# Nanobody design against a Hydrogenophaga DUF4124 protein

The target is a DUF4124 domain-containing protein from Hydrogenophaga.

Target sequence: MHTRSLAPLLFALALLGAGAPANAADAPPAGAPDIWRWTDRFGHLHYTPKIDIPPERRAFAEPASAPLPPGTTACDAAWNRYRANQACFDAFRVVGGGLKPDAFRYCQELPQPQPCR

Starting nanobody, numbered sequentially along the chain: QVQLQESGGGLVQPGGSLRLSCTASESISSLSIMGWYRQISGKERELVARINLRKGPTDYSDSVKGRFTITRDNTKNTVYLQMNSLKRGDTAVYYCNALRWRGGEPRNIWGQGTQVTVSS

A model of the two together, with the target as the first chain:
Amino acid sequence: MHTRSLAPLLFALALLGAGAPANAADAPPAGAPDIWRWTDRFGHLHYTPKIDIPPERRAFAEPASAPLPPGTTACDAAWNRYRANQACFDAFRVVGGGLKPDAFRYCQELPQPQPCR
Amino acid sequence: QVQLQESGGGLVQPGGSLRLSCTASESISSLSIMGWYRQISGKERELVARINLRKGPTDYSDSVKGRFTITRDNTKNTVYLQMNSLKRGDTAVYYCNALRWRGGEPRNIWGQGTQVTVSS
């Protein structure tokens, strides 16, 4: 299991070290599932591979890497990335709940963000 | 917090027209999707029409395609639903809806609803 999320120190050093690029630049690695965000007919938002979007909803879908609307915060962007990466991992789940080992090759492990204020 | 105010509902004869308006208390440029849902008595609330405020595409239920048109006016923070060729089956409470990112996740915002009654 990945217990290397000791990143509070590394995370702090990264923040001290530079203006990390803003929120939209983190494209998934090559070979990762193409995760999109879209809303269903009840208005609920979903993160799934593009192929799983109902065809009639695709005109409203966006890549999960697309910029969020104006007025969103860095915290909103962090949650968007986190959920997109969870959907990436979900694309590697087998029936019965196991996770294919290759998930870690294609999906980013991200820490869960702090709640937004 | 965004609040939505609907107007324009009422009583109309079959074949008639109505225009619904929904005004947001903040700029709609910070929203991703606005639209209209309706609740026909005894049924679940269902999509009528919606517009992607960032890209412009519209989405209609099959039952209203060709008769209803959703449009926007950013300067008035308002979305409109033009309802033509109304049928008795269009009788419902119509709700404005918006999707807003808040607290790290998208949230649905609903208006209070406006009654549309199509009756001869």

All structures and binding changes described here are computational predictions rather than experimental observations.

## CDR3 and the flanking loops

The first variant, W101→D in the nanobody's CDR3, gives a large predicted loss. The tryptophan lies against target L45, L68, P69, T72, D76 and N80, and with aspartate the model finds no reliable binding arrangement. A small, charged side chain probably cannot cover this partly hydrophobic patch, and may be repelled by target D76.

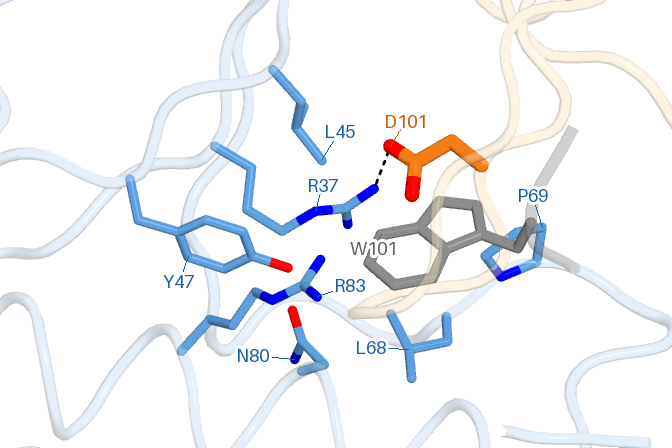
W101→D near target L45, L68, P69 and N80, with the old side chain gray, the new one orange and target residues blue. Each close-up shows one of several predicted models, with close polar atoms joined by dashes; the discussion ignores those that don't recur across predictions.

Pairing S32→A in CDR1 with N108→S in CDR3 is predicted to impair binding. S32 only grazes target P69, while N108 hydrogen-bonds to the backbone of target G43. Shortening N108 could break that bond, but the variant's placement is uncertain and either substitution could be responsible.

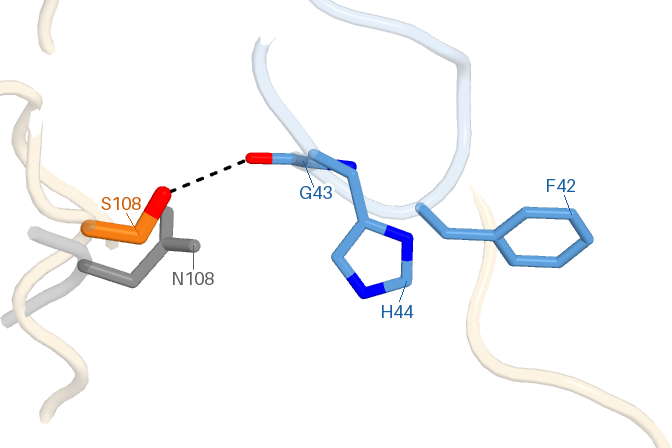
N108→S beside target F42, G43 and H44.

With G104→D and E105→M, the modelled interface deteriorates sharply. In the starting design, the G104 backbone hydrogen-bonds to target D76 and R83, and E105 forms a salt bridge with R83. No dependable complex emerges for the pair. Aspartate may restrict the loop or repel D76, and methionine cannot make the salt bridge, but their effects are not separated.

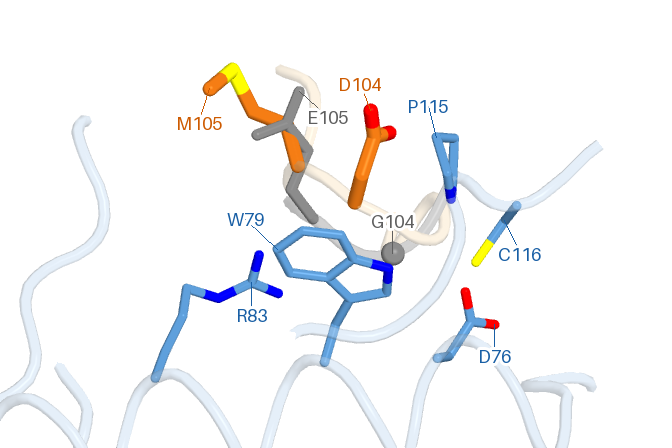
G104→D and E105→M near target D76, W79 and R83.

N52→F, in CDR2, is inferior by the score. The asparagine rests against target F60, where a second aromatic ring might seem a natural partner. Yet the model can no longer place the nanobody with confidence, perhaps because there is too little room for the ring.

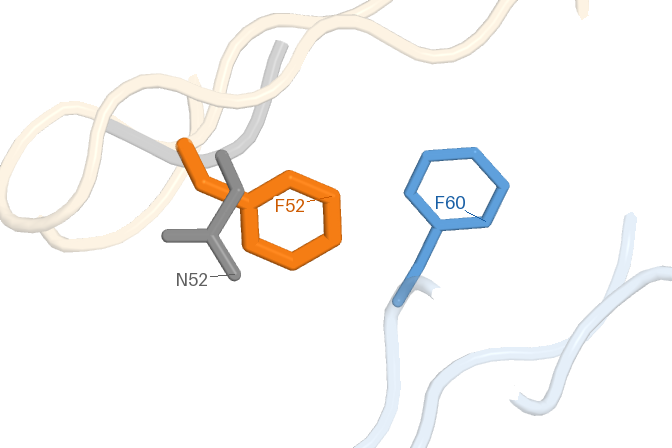
N52→F next to target F60.

Two conservative substitutions, D59→E and W101→F, together bring a predicted loss. Nanobody D59 pairs with target R57 and touches target F60, while W101 covers the patch around target L45 and P69. The variant keeps the charge of one and the aromatic character of the other, yet has no well-defined docking. Reach and shape may matter at either position.

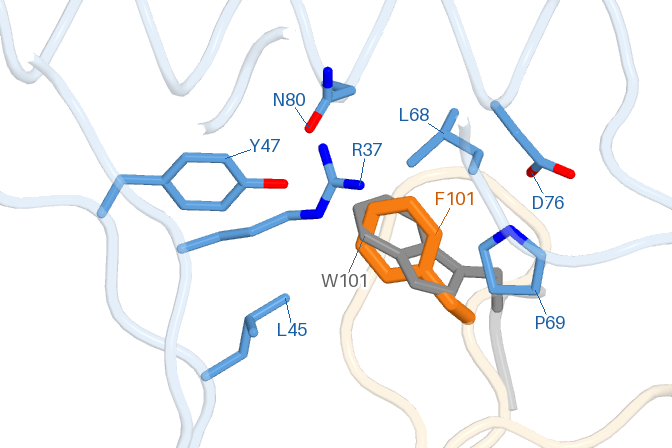
W101→F among target L45, Y47, L68, P69 and D76.

P106→L is predicted to improve binding, and this variant becomes the working design. Both proline and leucine pack against target L45, but the branched, more flexible leucine may fit that hydrophobic neighbor better. The salt bridge from nanobody E105 to target R83 disappears, which suggests it is dispensable.

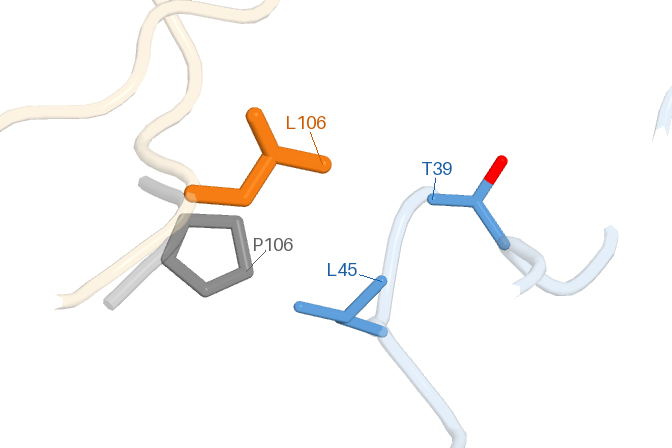
P106→L beside target T39 and L45.

## The CDR2 face and the edges of CDR3

Combining P57→V with D59→N produces a large predicted loss against the working design. Valine packs on target A59 and F60, which proline only brushed. Asparagine keeps the F60 contact but, being neutral, gives up the salt bridge to target R57. Nanobody R50 and R54 also lose hydrogen bonds to the backbone of target T39 and P67, respectively. The missing charge is a plausible cause, though valine may contribute.

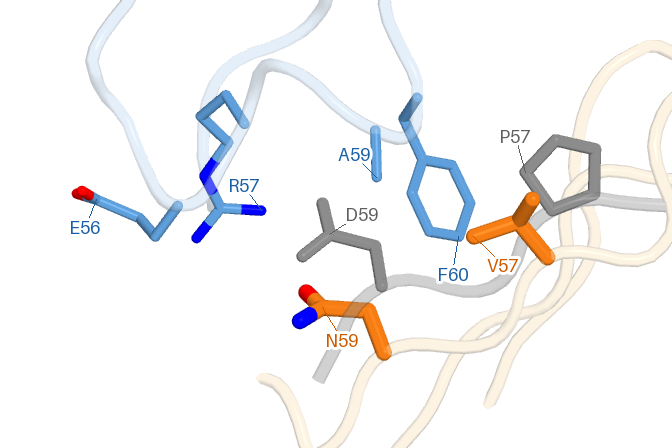
P57→V and D59→N near target R57, A59 and F60.

The variant carrying R100→K and L106→Y is far inferior by the score. Neither arginine nor lysine at position 100 holds a consistent contact with the target. Tyrosine stays on target L45 and also reaches T39, while nanobody W101 picks up target R37. These added contacts do not explain the result, and the two substitutions cannot be judged separately.

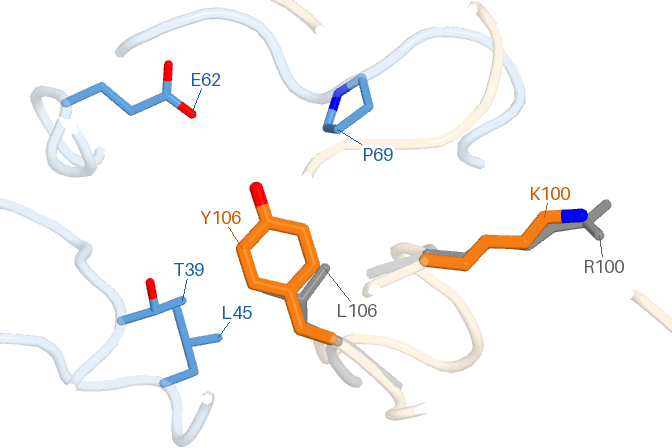
L106→Y and R100→K, with target T39, L45, E62 and P69.

R54→K is predicted to impair binding. Like arginine, lysine hydrogen-bonds to the backbone of target P67 and sits near the positive charge of target R37. It gains a salt bridge with target E62 but stops packing on P69. Arginine's broad, flat tip may suit this site better, although the contacts alone do not settle the matter.

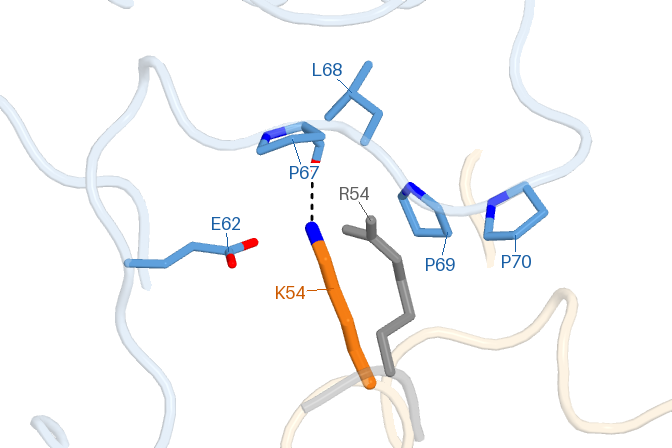
R54→K near target E62, P67 and P69.

When D59→L is joined by N108→I, the modelled interface deteriorates. The nanobody docks differently: leucine has no stable partner where aspartate engaged target R57 and F60, and isoleucine meets target F89 and E109, whereas asparagine skimmed G43. Those new contacts belong to another binding arrangement, so they say little about what fits the original site.

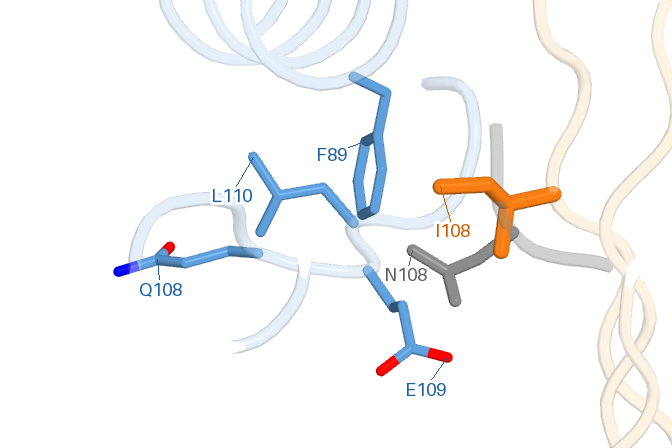
N108→I near target F89 and E109, with the old nanobody laid onto the new pose.

## Small residues and their neighbors in CDR1 and CDR3

G103→Y causes a large predicted loss. The glycine makes only glancing contact with target D76 and C116, and tyrosine leaves the model without a convincing complex. A bulky ring may crowd the target or distort the loop that also carries W101 and G104.

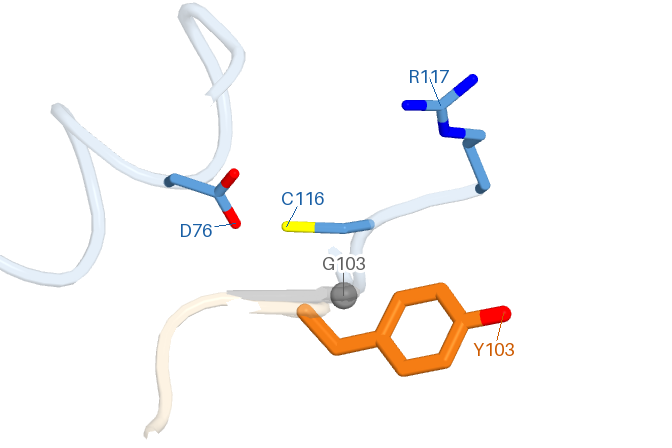
G103→Y near target D76, C116 and R117.

S32→I is predicted to impair binding severely. Isoleucine packs against target P69, which serine hardly reached, so the contacts by themselves would suggest the opposite. One possibility is that the small polar serine helps CDR1 hold its shape, which would also fit the earlier variant containing alanine here.

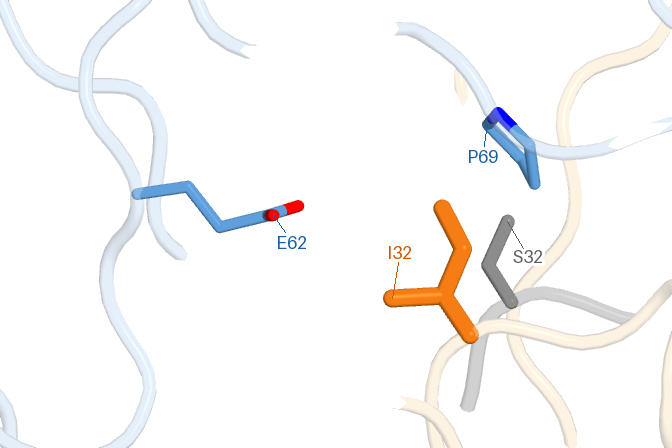
S32→I beside target E62 and P69.

With I33→L and L99→N together, the modelled interface deteriorates greatly. I33 packs on target F60, and L99 lightly touches target T39 and G43, but the variant cannot be positioned reliably. The altered branching at position 33, the new polarity at 99, or both may disturb the fit.

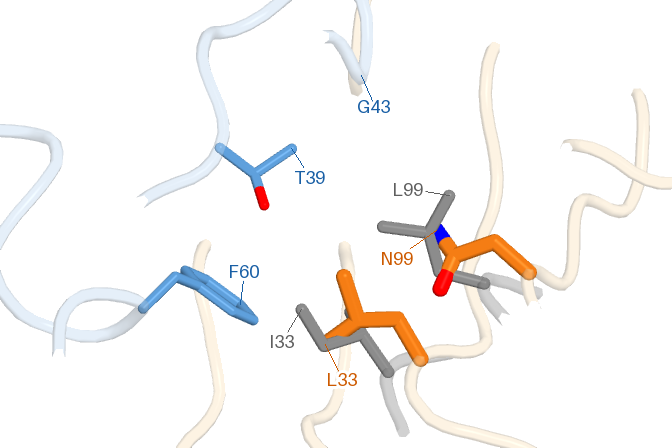
I33→L and L99→N around target T39, G43 and F60.

G103→D leaves predicted binding about the same, and the working design keeps its glycine. In place of faint contacts with target D76 and C116, the residue now hydrogen-bonds to D76 through its backbone. Bringing two acidic residues together may offset that bond. Position 103 appears to accept a small side chain, even though tyrosine fared badly.

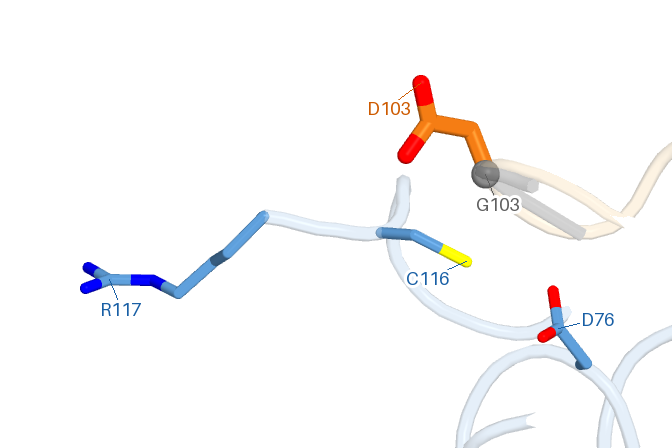
G103→D near target D76, C116 and R117.

## Around target F60 and the T39–G43 segment

On its own, D59→S gives a large predicted loss. Serine still packs on target F60 but has no salt bridge to target R57, and new packing between nanobody L99 and target T39 does not compensate. This is the clearest evidence that the negative charge at position 59 matters, and it agrees with the paired variants containing asparagine or leucine.

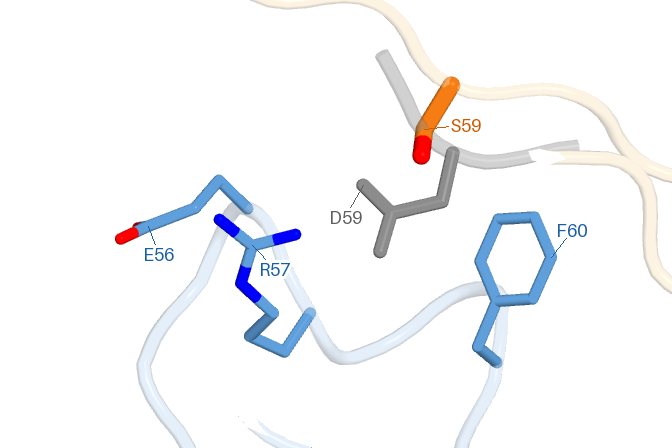
D59→S near target E56, R57 and F60.

N108→E is inferior by the score. A faint contact with target G43 gives way to an equally faint one with F42, so the new charge finds no partner. Elsewhere, nanobody R50 loses its hydrogen bond to the target T39 backbone, and R54 moves away from target R37. The interface seems to shift, but these mixed changes offer no clear cause.

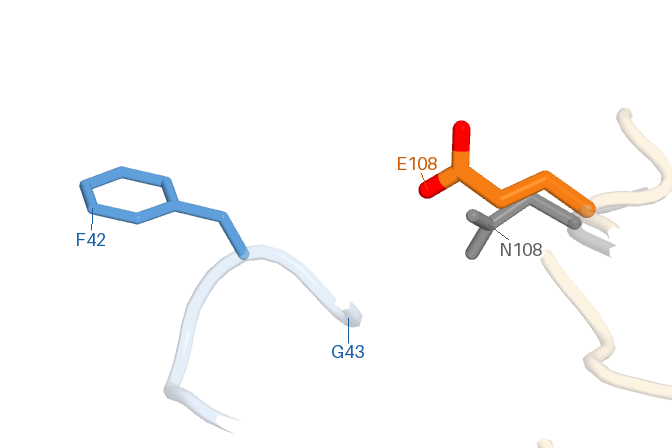
N108→E beside target F42 and G43.

P57→A brings a predicted gain and joins L106 in the working design. Alanine, like proline, just brushes target A59 and F60, and nanobody R54 no longer packs on target P69. No new contact accounts for the gain. Removing the proline ring may let CDR2 relax without adding bulk.

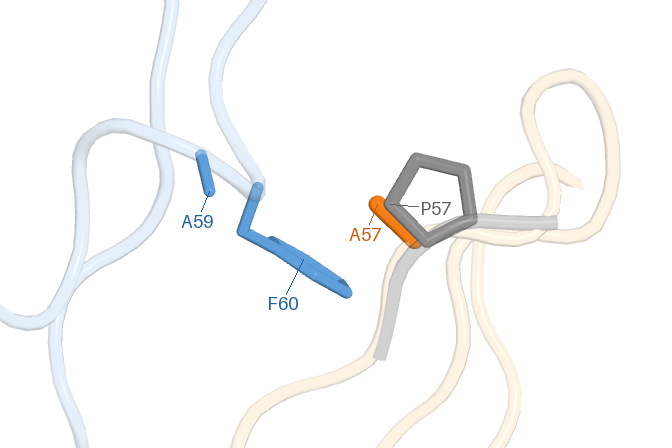
P57→A next to target A59 and F60.

With I28→L and R50→T, the modelled interface improves, and both substitutions are kept. Position 28 makes no lasting target contact before or after. Threonine preserves the packing on target F60 but gives up the hydrogen bonds R50 made to target T39 and D40. It also removes a positive charge close to target R57.

Meanwhile, nanobody S30 and N52 gain hydrogen bonds to the backbone of target P70 and A59, respectively, and nanobody D59 adds a salt bridge to target R41. Relief of repulsion and crowding at position 50 is a reasonable explanation, but an indirect contribution from L28 cannot be excluded.

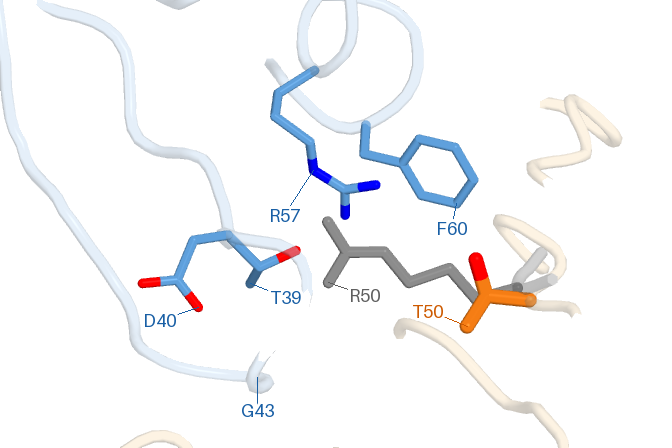
R50→T near target T39, D40, R57 and F60.

## The complete interface

The best design overall carries I28→L, R50→T, P57→A and P106→L. It is far superior to the starting nanobody by the score, and its interface is predicted with confidence.

Final sequence: QVQLQESGGGLVQPGGSLRLSCTASESLSSLSIMGWYRQISGKERELVATINLRKGATDYSDSVKGRFTITRDNTKNTVYLQMNSLKRGDTAVYYCNALRWRGGELRNIWGQGTQVTVSS

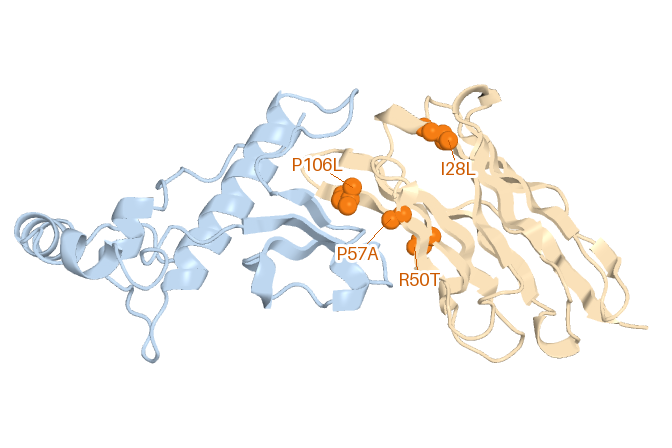
The final complex, with the target pale blue, the nanobody pale orange and the side chains that differ from the start as orange spheres.

## What this target wants from a binder

In CDR3, the predictions favor a large aromatic residue at position 101, with tryptophan covering target L45, L68, P69, T72 and D76. Leucine at 106 is preferred to proline against L45. The glycine at 104 is worth keeping for its backbone hydrogen bonds to target D76 and R83, although it was changed only as part of a pair. Position 103 tolerates glycine or aspartate.

In CDR2, they favor aspartate at 59, which pairs with target R41 and R57 in the final model. Target F60 is surrounded by modest side chains from nanobody I33, T50, N52 and D59, with alanine preferred to proline at nearby position 57. Threonine at 50, tested only alongside L28, avoids placing a positive charge beside target R57. Arginine is preferred to lysine at 54, where it reaches target E62 and the P67 backbone. The framework also contributes, with nanobody Y37, L47 and Y60 gathered around target R41.

The predictions argue against aspartate at 101, removing the charge at 59, glutamate at 108, and bulky residues at 32, 52 or 103. They also caution against treating extra contact as progress. Several variants touch more of the target and are predicted to bind worse, while the favored design relies on compact side chains and well-matched charges around its central tryptophan.